Side chains at the interface of a nanobody and an XRE family regulator

The starting design is a 115-residue nanobody, modelled against a helix and its neighbouring loops in an XRE family transcriptional regulator from Comamonadaceae. All structures and binding effects described here are computed, not measured.

Target sequence: MESTPTTATKKVAADRHPLAVAFGEYLKTIRKDSDKSQAELAFDASMDRTYVSLLERGLSAPTLLVLDSLAKALGMTMTELMAGFEAQLPKNLRRTSVKRRINEASLAKTGADRPQGNRRSPLR

Starting nanobody: QLQLVESGGGLVQAGGSMRLSCAASRNIFNFVVGWHRQAPGKQRELVAKIYRDKTSYADSVKGRFTISRDNTKNTVYLQMNSLKVEDTAVYYCAAFHRSTNAYYWGQGTQVTVSS

A model of the two together, with the target as the first chain:
């Protein structure tokens, strides 16, 4: 009896997006740190175990709702989940900080022609 | 195989209480057992789970719901107090075995909370 996966499963595995792969490896790490099997994480997130496996192998990228479910299942906020992900990203996947844009806006607003910093209340 | 049968659902007024039961066809001592719920048009969510002496709850139900287990009856309970209309959903009992990754679902029981 032949069971043939005729879908693009092989091709998707060969053509994984680097960000999805990085997230999958991160998810596996924090799942294991929480002493959870893939089945237990799936149970806690109310999703199929097969889907957790796909995520960890980088074969699927999570939606916002899936990220929320994973964060809840792992006992963290979405902010905590994503901060941990970003902290371990390889350099070639990290984004440049927005600090530089903030500093430029700050400098532009500190000029002598700045109308505020003083009382603006009409009375009083 | 493991069969799970939910009971205890029905109609209840907001502020009321209800207890759900999940009867298992055999010993569930080594299973993680939990209650999931799905409201119409909403994503299914885990509400409570129990493994041996450890329990956990969704934030939306903490302080109102209590999960418990009677291993001599192969039954898990969900005591639901201070019910809200938002708790209206089909409630599913589910179990998995940590060593084998076997995963089982009940057929569900409707809980309707009226204002």
């Amino acid at each position: 009896m032949e069971s043939t996966p005729t879908t693009a499963t092989k091709k998707v595995a060969a053509d994984r997006h680097p960000l999805a792969v990085a997230f999958g490896e991160y998810l596996k790490t924090i799942r294991k740190d929480s002493d959870k099997s893939q089945a237990e994480l799936a149970f806690d997130a109310s999703m199929d175990r097969t889907y957790v496996s796909l995520l960890e192998r980088g074969l699927s990228a999570p939606t916002l709702l899936v990220l929320d479910s994973l964060a809840k299942a792992l006992g963290m906020t979405m902010t905590e989940l994503m901060a941990g992900f970003e902290a371990q990203l390889p350099k070639n996947l990290r984004r440049t900080s927005v600090k530089r844009r903030i500093n430029e806006a700050s400098l532009a607003k500190t000029g002598a022609d700045r109308p505020q910093g003083n009382r603006r209340s009409p009375l009083r | 195989q493991l069969q799970l049968v939910e009971s205890g659902g029905g109609l209840v007024q907001a502020g009321g209480s209800m207890r759900l039961s999940c009867a298992a066809s055999r010993n569930i001592f080594n299973f993680v057992v939990g209650w999931h719920r799905q409201a119409p048009g909403k994503q299914r969510e885990l509400v409570a789970k129990i493994y041996r002496d450890k329990t956990s709850y969704a934030d939306s139900v903490k302080g109102r719901f209590t999960i418990s287990r009677d291993n001599t009856k192969n039954t898990v309970y969900l005591q639901m107090n201070s019910l809200k209309v938002e708790d209206t959903a089909v409630y599913y009992c589910a179990a998995f075995h940590r060593s084998t990754n076997a995963y089982y679902w009940g057929q569900g029981t409707q809980v309707t909370v009226s204002s």

Numbering runs sequentially along each chain, not by an antibody scheme, and residues belong to the binder unless marked as the target's. V32, H36, K49, A94, F96 and Y103 gather around the aromatic ring of target F43. Beside this cluster, K49 forms salt bridges with target E40 and D44, and R98 also pairs with target E40. From the framework, H36 hydrogen-bonds to target S46 and Q43 to target S69. Each mutant is built on and compared with the working design, the best so far.

1. Is V33G+A94V predicted to strengthen or weaken the complex with the target? Result: Weaken it. Beforehand, V33 in CDR1 grazes target F43 and A94 in CDR3 rests against it; the mutant cannot be placed reliably. Glycine may loosen the fold, or valine may crowd the ring, but the effects cannot be separated.

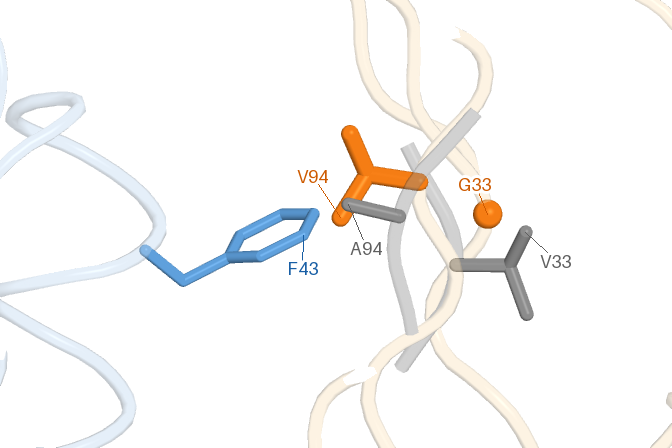
V33G+A94V is shown beside target F43, with old side chains gray, new ones orange and target residues blue. Throughout, dashed lines are the polar contacts of just the one model drawn; the text counts only contacts that most of the models share.

2. For predicted binding, is the H97D mutant an upgrade or a downgrade? Result: An upgrade, and it becomes the working design. Neither residue at this CDR3 position keeps a lasting contact with the target. Elsewhere, Q43 now lies against target L65, and Y103 hydrogen-bonds to the backbone of target M47. The benefit may be indirect, perhaps through loop shape.

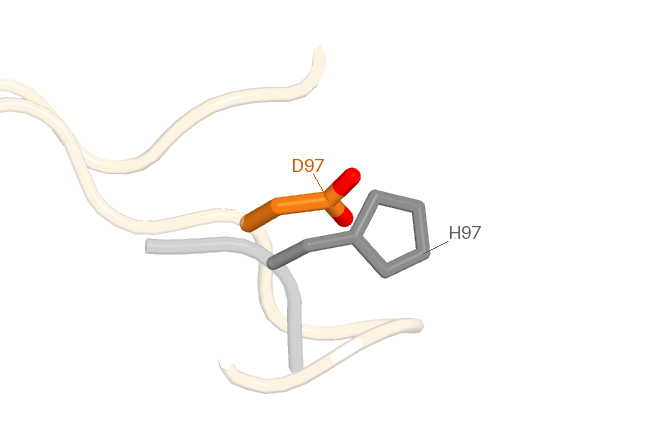
H97D is shown with no target residue near enough to draw.

3. Does V32I+N101D reduce predicted binding? Result: No, it increases it, and both mutations are kept. In CDR1, the longer isoleucine retains valine's contact with target F43 and also reaches target E40. In CDR3, D101 preserves asparagine's hydrogen bond to target S37 and contact with target A39, adding a backbone hydrogen bond with target R49. R98 gains a salt bridge to target D35 and a hydrogen bond to its backbone. Either mutation could be responsible.

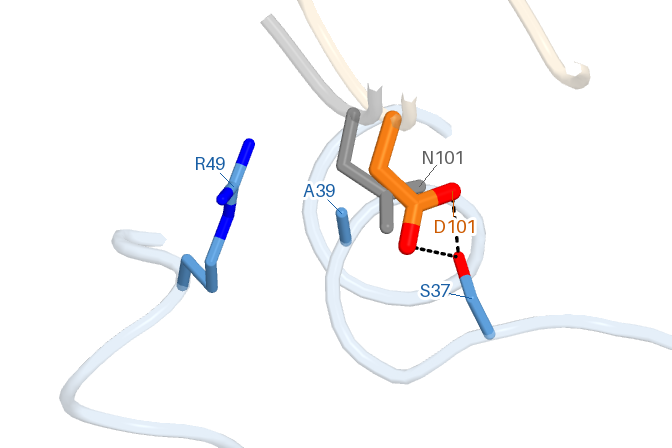
N101D is shown with target S37, A39 and R49.

4. Does A94L strengthen or weaken the modelled complex? Result: Weakens it. Leucine lies against target F43 as alanine does, so the contacts do not explain the loss. Limited room beside the ring is a plausible reason, consistent with the earlier mutant containing A94V.

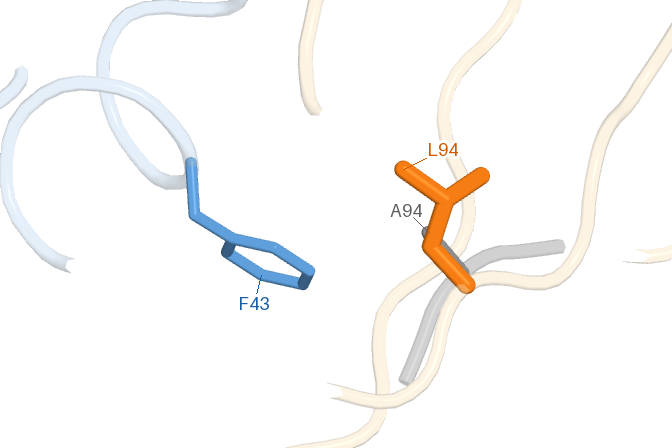
A94L is shown next to target F43.

5. Is I32V+D101G an upgrade or a downgrade for computed binding? Result: A downgrade. Valine keeps target F43 but no longer reaches target E40. Glycine gives up the hydrogen bonds with target S37 and R49 and only brushes target A39, while R98 loses its hold on target D35. Reduced packing and a more flexible CDR3 may both contribute.

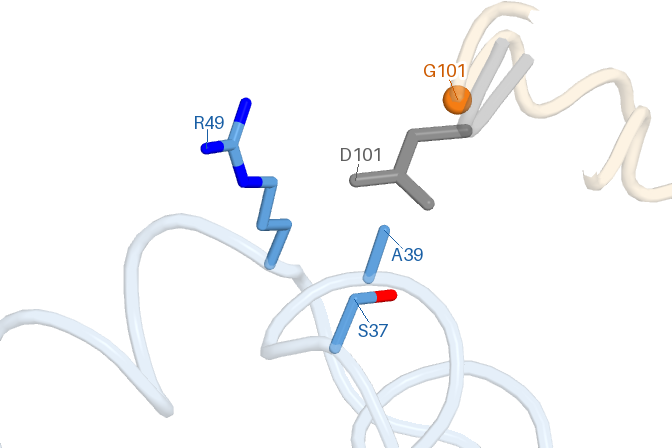
D101G is shown with target S37, A39 and R49.

6. Is F96N expected to reduce binding? Result: Yes, sharply. The CDR3 phenylalanine spreads across target A39, E40 and F43, whereas the small, polar asparagine hardly reaches them. L46 also parts from target D44, and R98 from target D35. This stretch of helix appears to need a broad nonpolar partner.

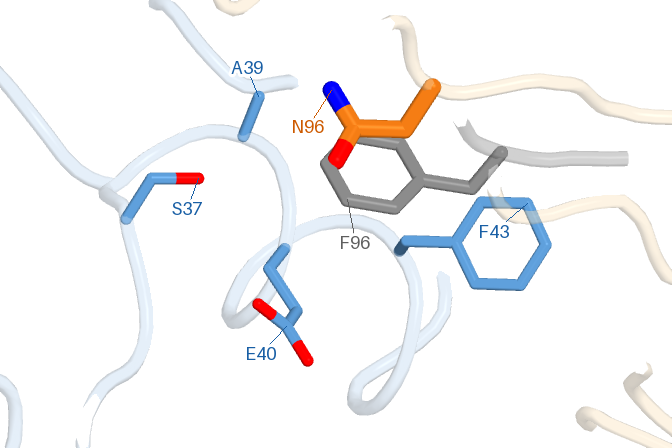
F96N is shown with target S37, A39, E40 and F43.

7. Does R98H strengthen or weaken the predicted complex? Result: Weakens it. From CDR3, arginine forms salt bridges with target D35 and E40; histidine, shorter and mostly uncharged, merely skims the latter. D101 gains a salt bridge with target R49 but loses its hydrogen bonds to the target. Reach and positive charge probably both matter beside these acidic residues.

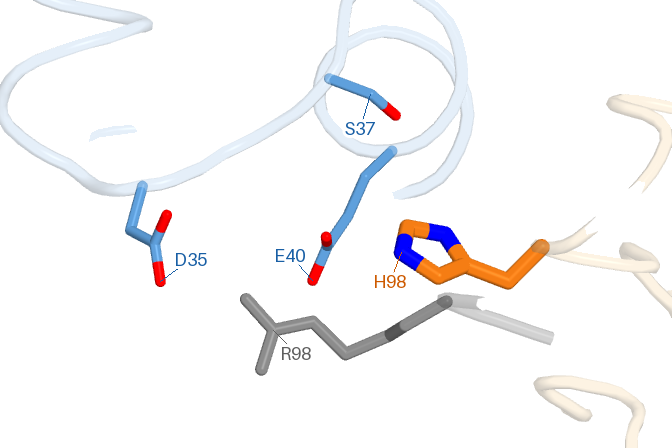
R98H is shown with target D35, S37 and E40.

8. For modelled binding, is D101S an upgrade or a downgrade? Result: A downgrade. Serine keeps the backbone hydrogen bond with target R49 but loses the bond to target S37 and the contact with target A39. Since it is the only mutation, the aspartate side chain itself seems useful, perhaps as a longer hydrogen-bond acceptor.

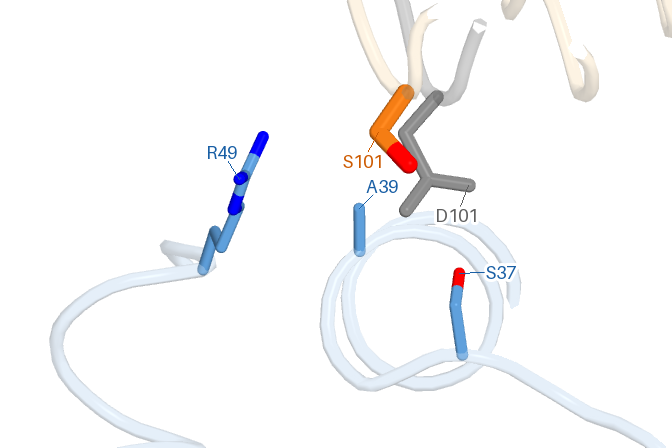
D101S is shown with target S37, A39 and R49.

9. Does Y103S reduce computed binding? Result: No, it increases it, and the mutation joins the working design. The CDR3 tyrosine leans on target F43, while serine scarcely meets it, and D101 loses its backbone hydrogen bond with target R49. These losses do not explain the gain, though a smaller residue might let its neighbours settle more comfortably.

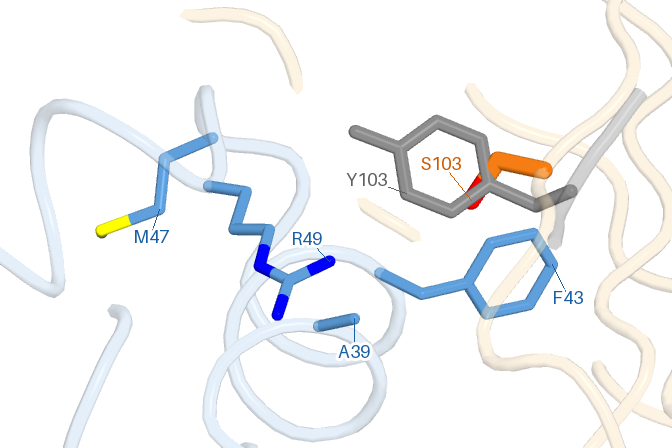
Y103S is shown with target A39, F43, M47 and R49.

10. Is I32L+F96W predicted to strengthen or weaken the complex? Result: Weaken it greatly. Leucine keeps target F43 but loses target E40, while tryptophan covers the same residues as phenylalanine. R98 loses its hydrogen bond to target D35 and its packing against target E40, and D101 leaves target A39. The altered branching or larger ring may displace CDR3, but neither is tested alone.

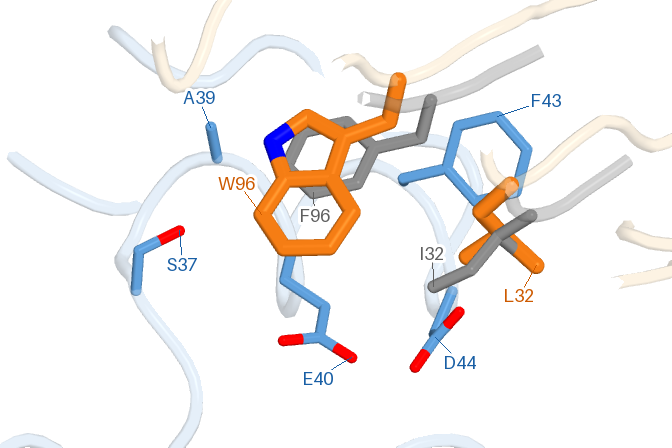
I32L+F96W is shown with target S37, A39, E40, F43 and D44.

11. For predicted binding, is I32E+R98H an upgrade or a downgrade? Result: A severe downgrade. In the working design, I32 contacts target E40 and F43, and R98 engages target D35 and E40. The mutant has no dependable bound arrangement, so its contacts are unknown. Adding a negative charge while removing a positive one probably suits this acidic surface poorly.

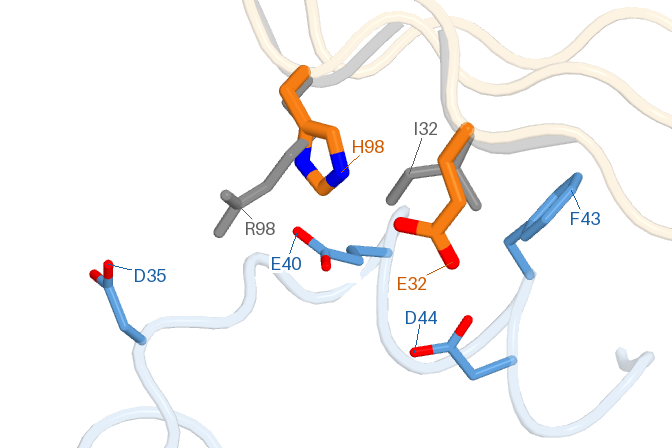
I32E+R98H is laid onto the earlier design's pose, beside target D35, E40, F43 and D44.

12. Does S103T reduce modelled binding? Result: No, it holds about level, and the working design keeps serine. Threonine's extra methyl group accompanies a firmer contact with target F43, which serine only grazes. Touching the ring from this position seems to bring little benefit.

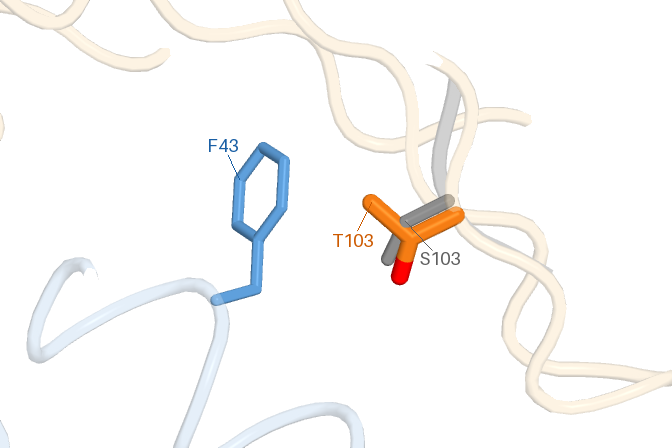
S103T is shown next to target F43.

13. Does K49N+D101W strengthen or weaken the computed complex? Result: Weakens it greatly. K49 in CDR2 forms a salt bridge with target D44, despite the like charge of nearby target K36, and D101 engages target S37 and A39. The mutant's placement is too uncertain to assign contacts. Asparagine cannot supply the salt bridge, and tryptophan may be too bulky for aspartate's site; either could contribute.

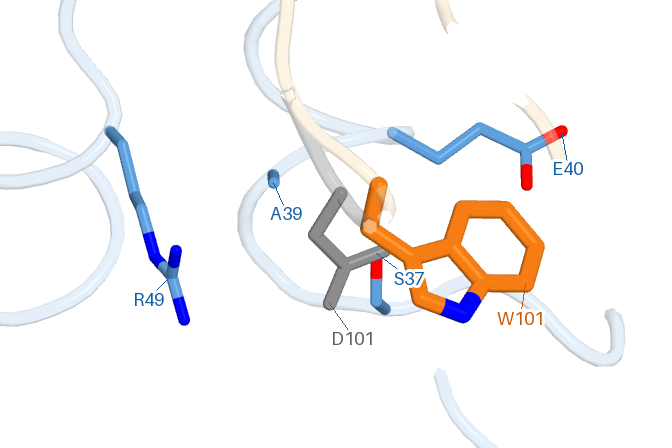
D101W is laid onto the earlier design's pose, beside target S37, A39, E40 and R49.

14. Is G34Y+F96I an upgrade or a downgrade for expected binding? Result: A downgrade. Where G34 in CDR1 just brushes target F43, tyrosine lies against target F43 and D44 and hydrogen-bonds to target D44 and the backbone of target E40. Isoleucine retains phenylalanine's partners. However, I32 loses target F43, and H36 shifts from target S46 to target F43. The new contacts may come at the expense of better ones, though neither mutation can be singled out.

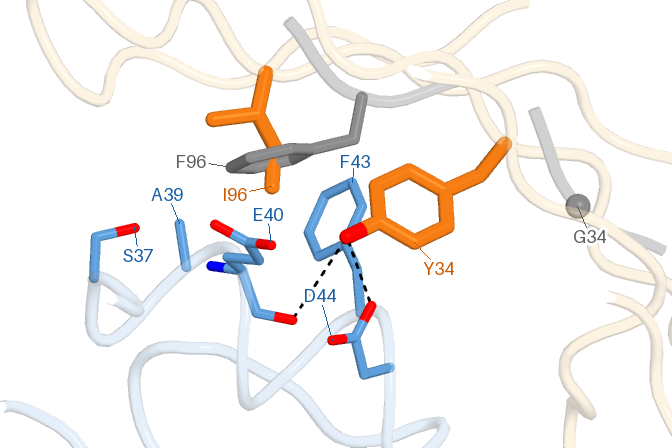
G34Y+F96I is shown with target S37, A39, E40, F43 and D44.

15. Does F96L+S103Y reduce predicted binding? Result: Yes, it reduces it. Leucine still meets target A39, E40 and F43, and tyrosine replaces serine's glancing contact with packing against target A42, F43 and R49. R98, however, loses its hydrogen bond to target D35 and its packing against target E40. Reversing Y103S probably costs something, leaving leucine's share uncertain.

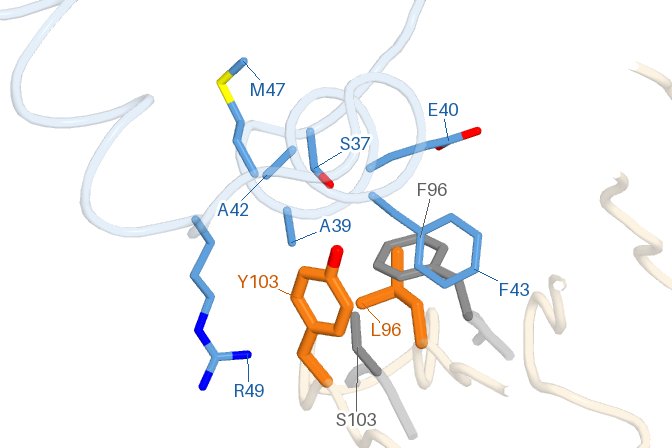
F96L+S103Y is shown with target S37, A39, E40, A42, F43, M47 and R49.

16. Does G34S strengthen or weaken the modelled complex? Result: Weakens it greatly. Both residues make only faint contact with target F43. S103 and W105 move against that ring, while L46 leaves target D44. These shifts hardly explain so large a loss; glycine may permit a local geometry that other residues disturb.

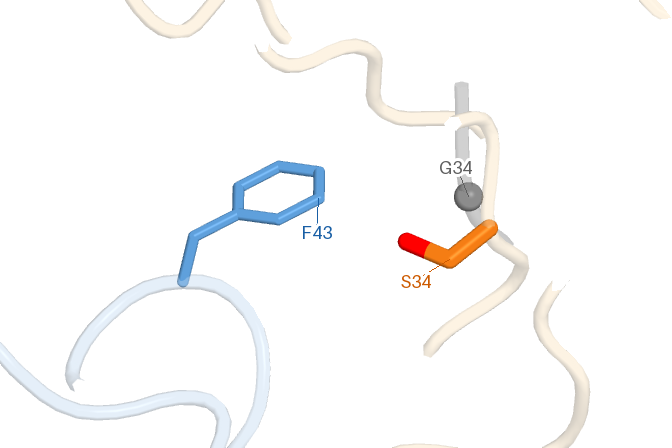
G34S is shown next to target F43.

The best design overall carries V32I+H97D+N101D+Y103S. It is predicted to bind far better than the start, and its interface is modelled with confidence.

Final nanobody: QLQLVESGGGLVQAGGSMRLSCAASRNIFNFIVGWHRQAPGKQRELVAKIYRDKTSYADSVKGRFTISRDNTKNTVYLQMNSLKVEDTAVYYCAAFDRSTDASYWGQGTQVTVSS

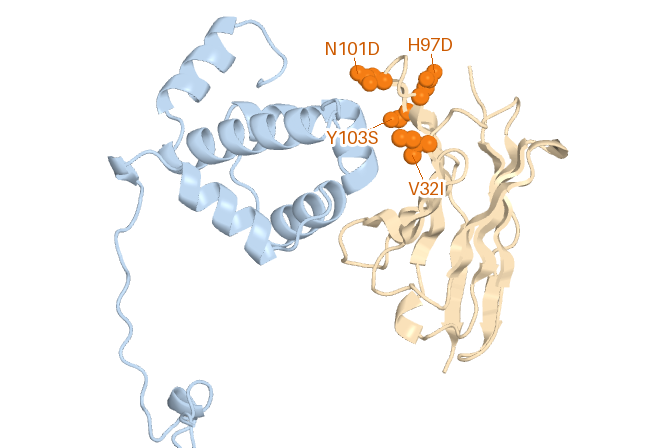
The whole final complex is shown with the target pale blue, the binder pale orange and side chains that differ from the start as orange spheres.

The predictions favor a closely fitted nonpolar patch around target F43: phenylalanine at 96, a small alanine at 94 and probably isoleucine at 32, although that position is never changed alone. Around the patch, they favor a long, positive R98 facing target D35 and E40, and an aspartate at 101 accepting a hydrogen bond from target S37. K49 pairs with target D44, while framework residues H36, Q43, R44 and L46 extend the modelled interface; their individual importance is untested.

The predictions also prefer glycine at 34, serine or threonine at 103, and aspartate over histidine at 97, for reasons the contacts leave open. They argue against adding bulk at 34 or 94, replacing the ring at 96 with a small polar group, or removing positive charge opposite the target's acidic residues. Extra contacts alone do not ensure better predicted binding.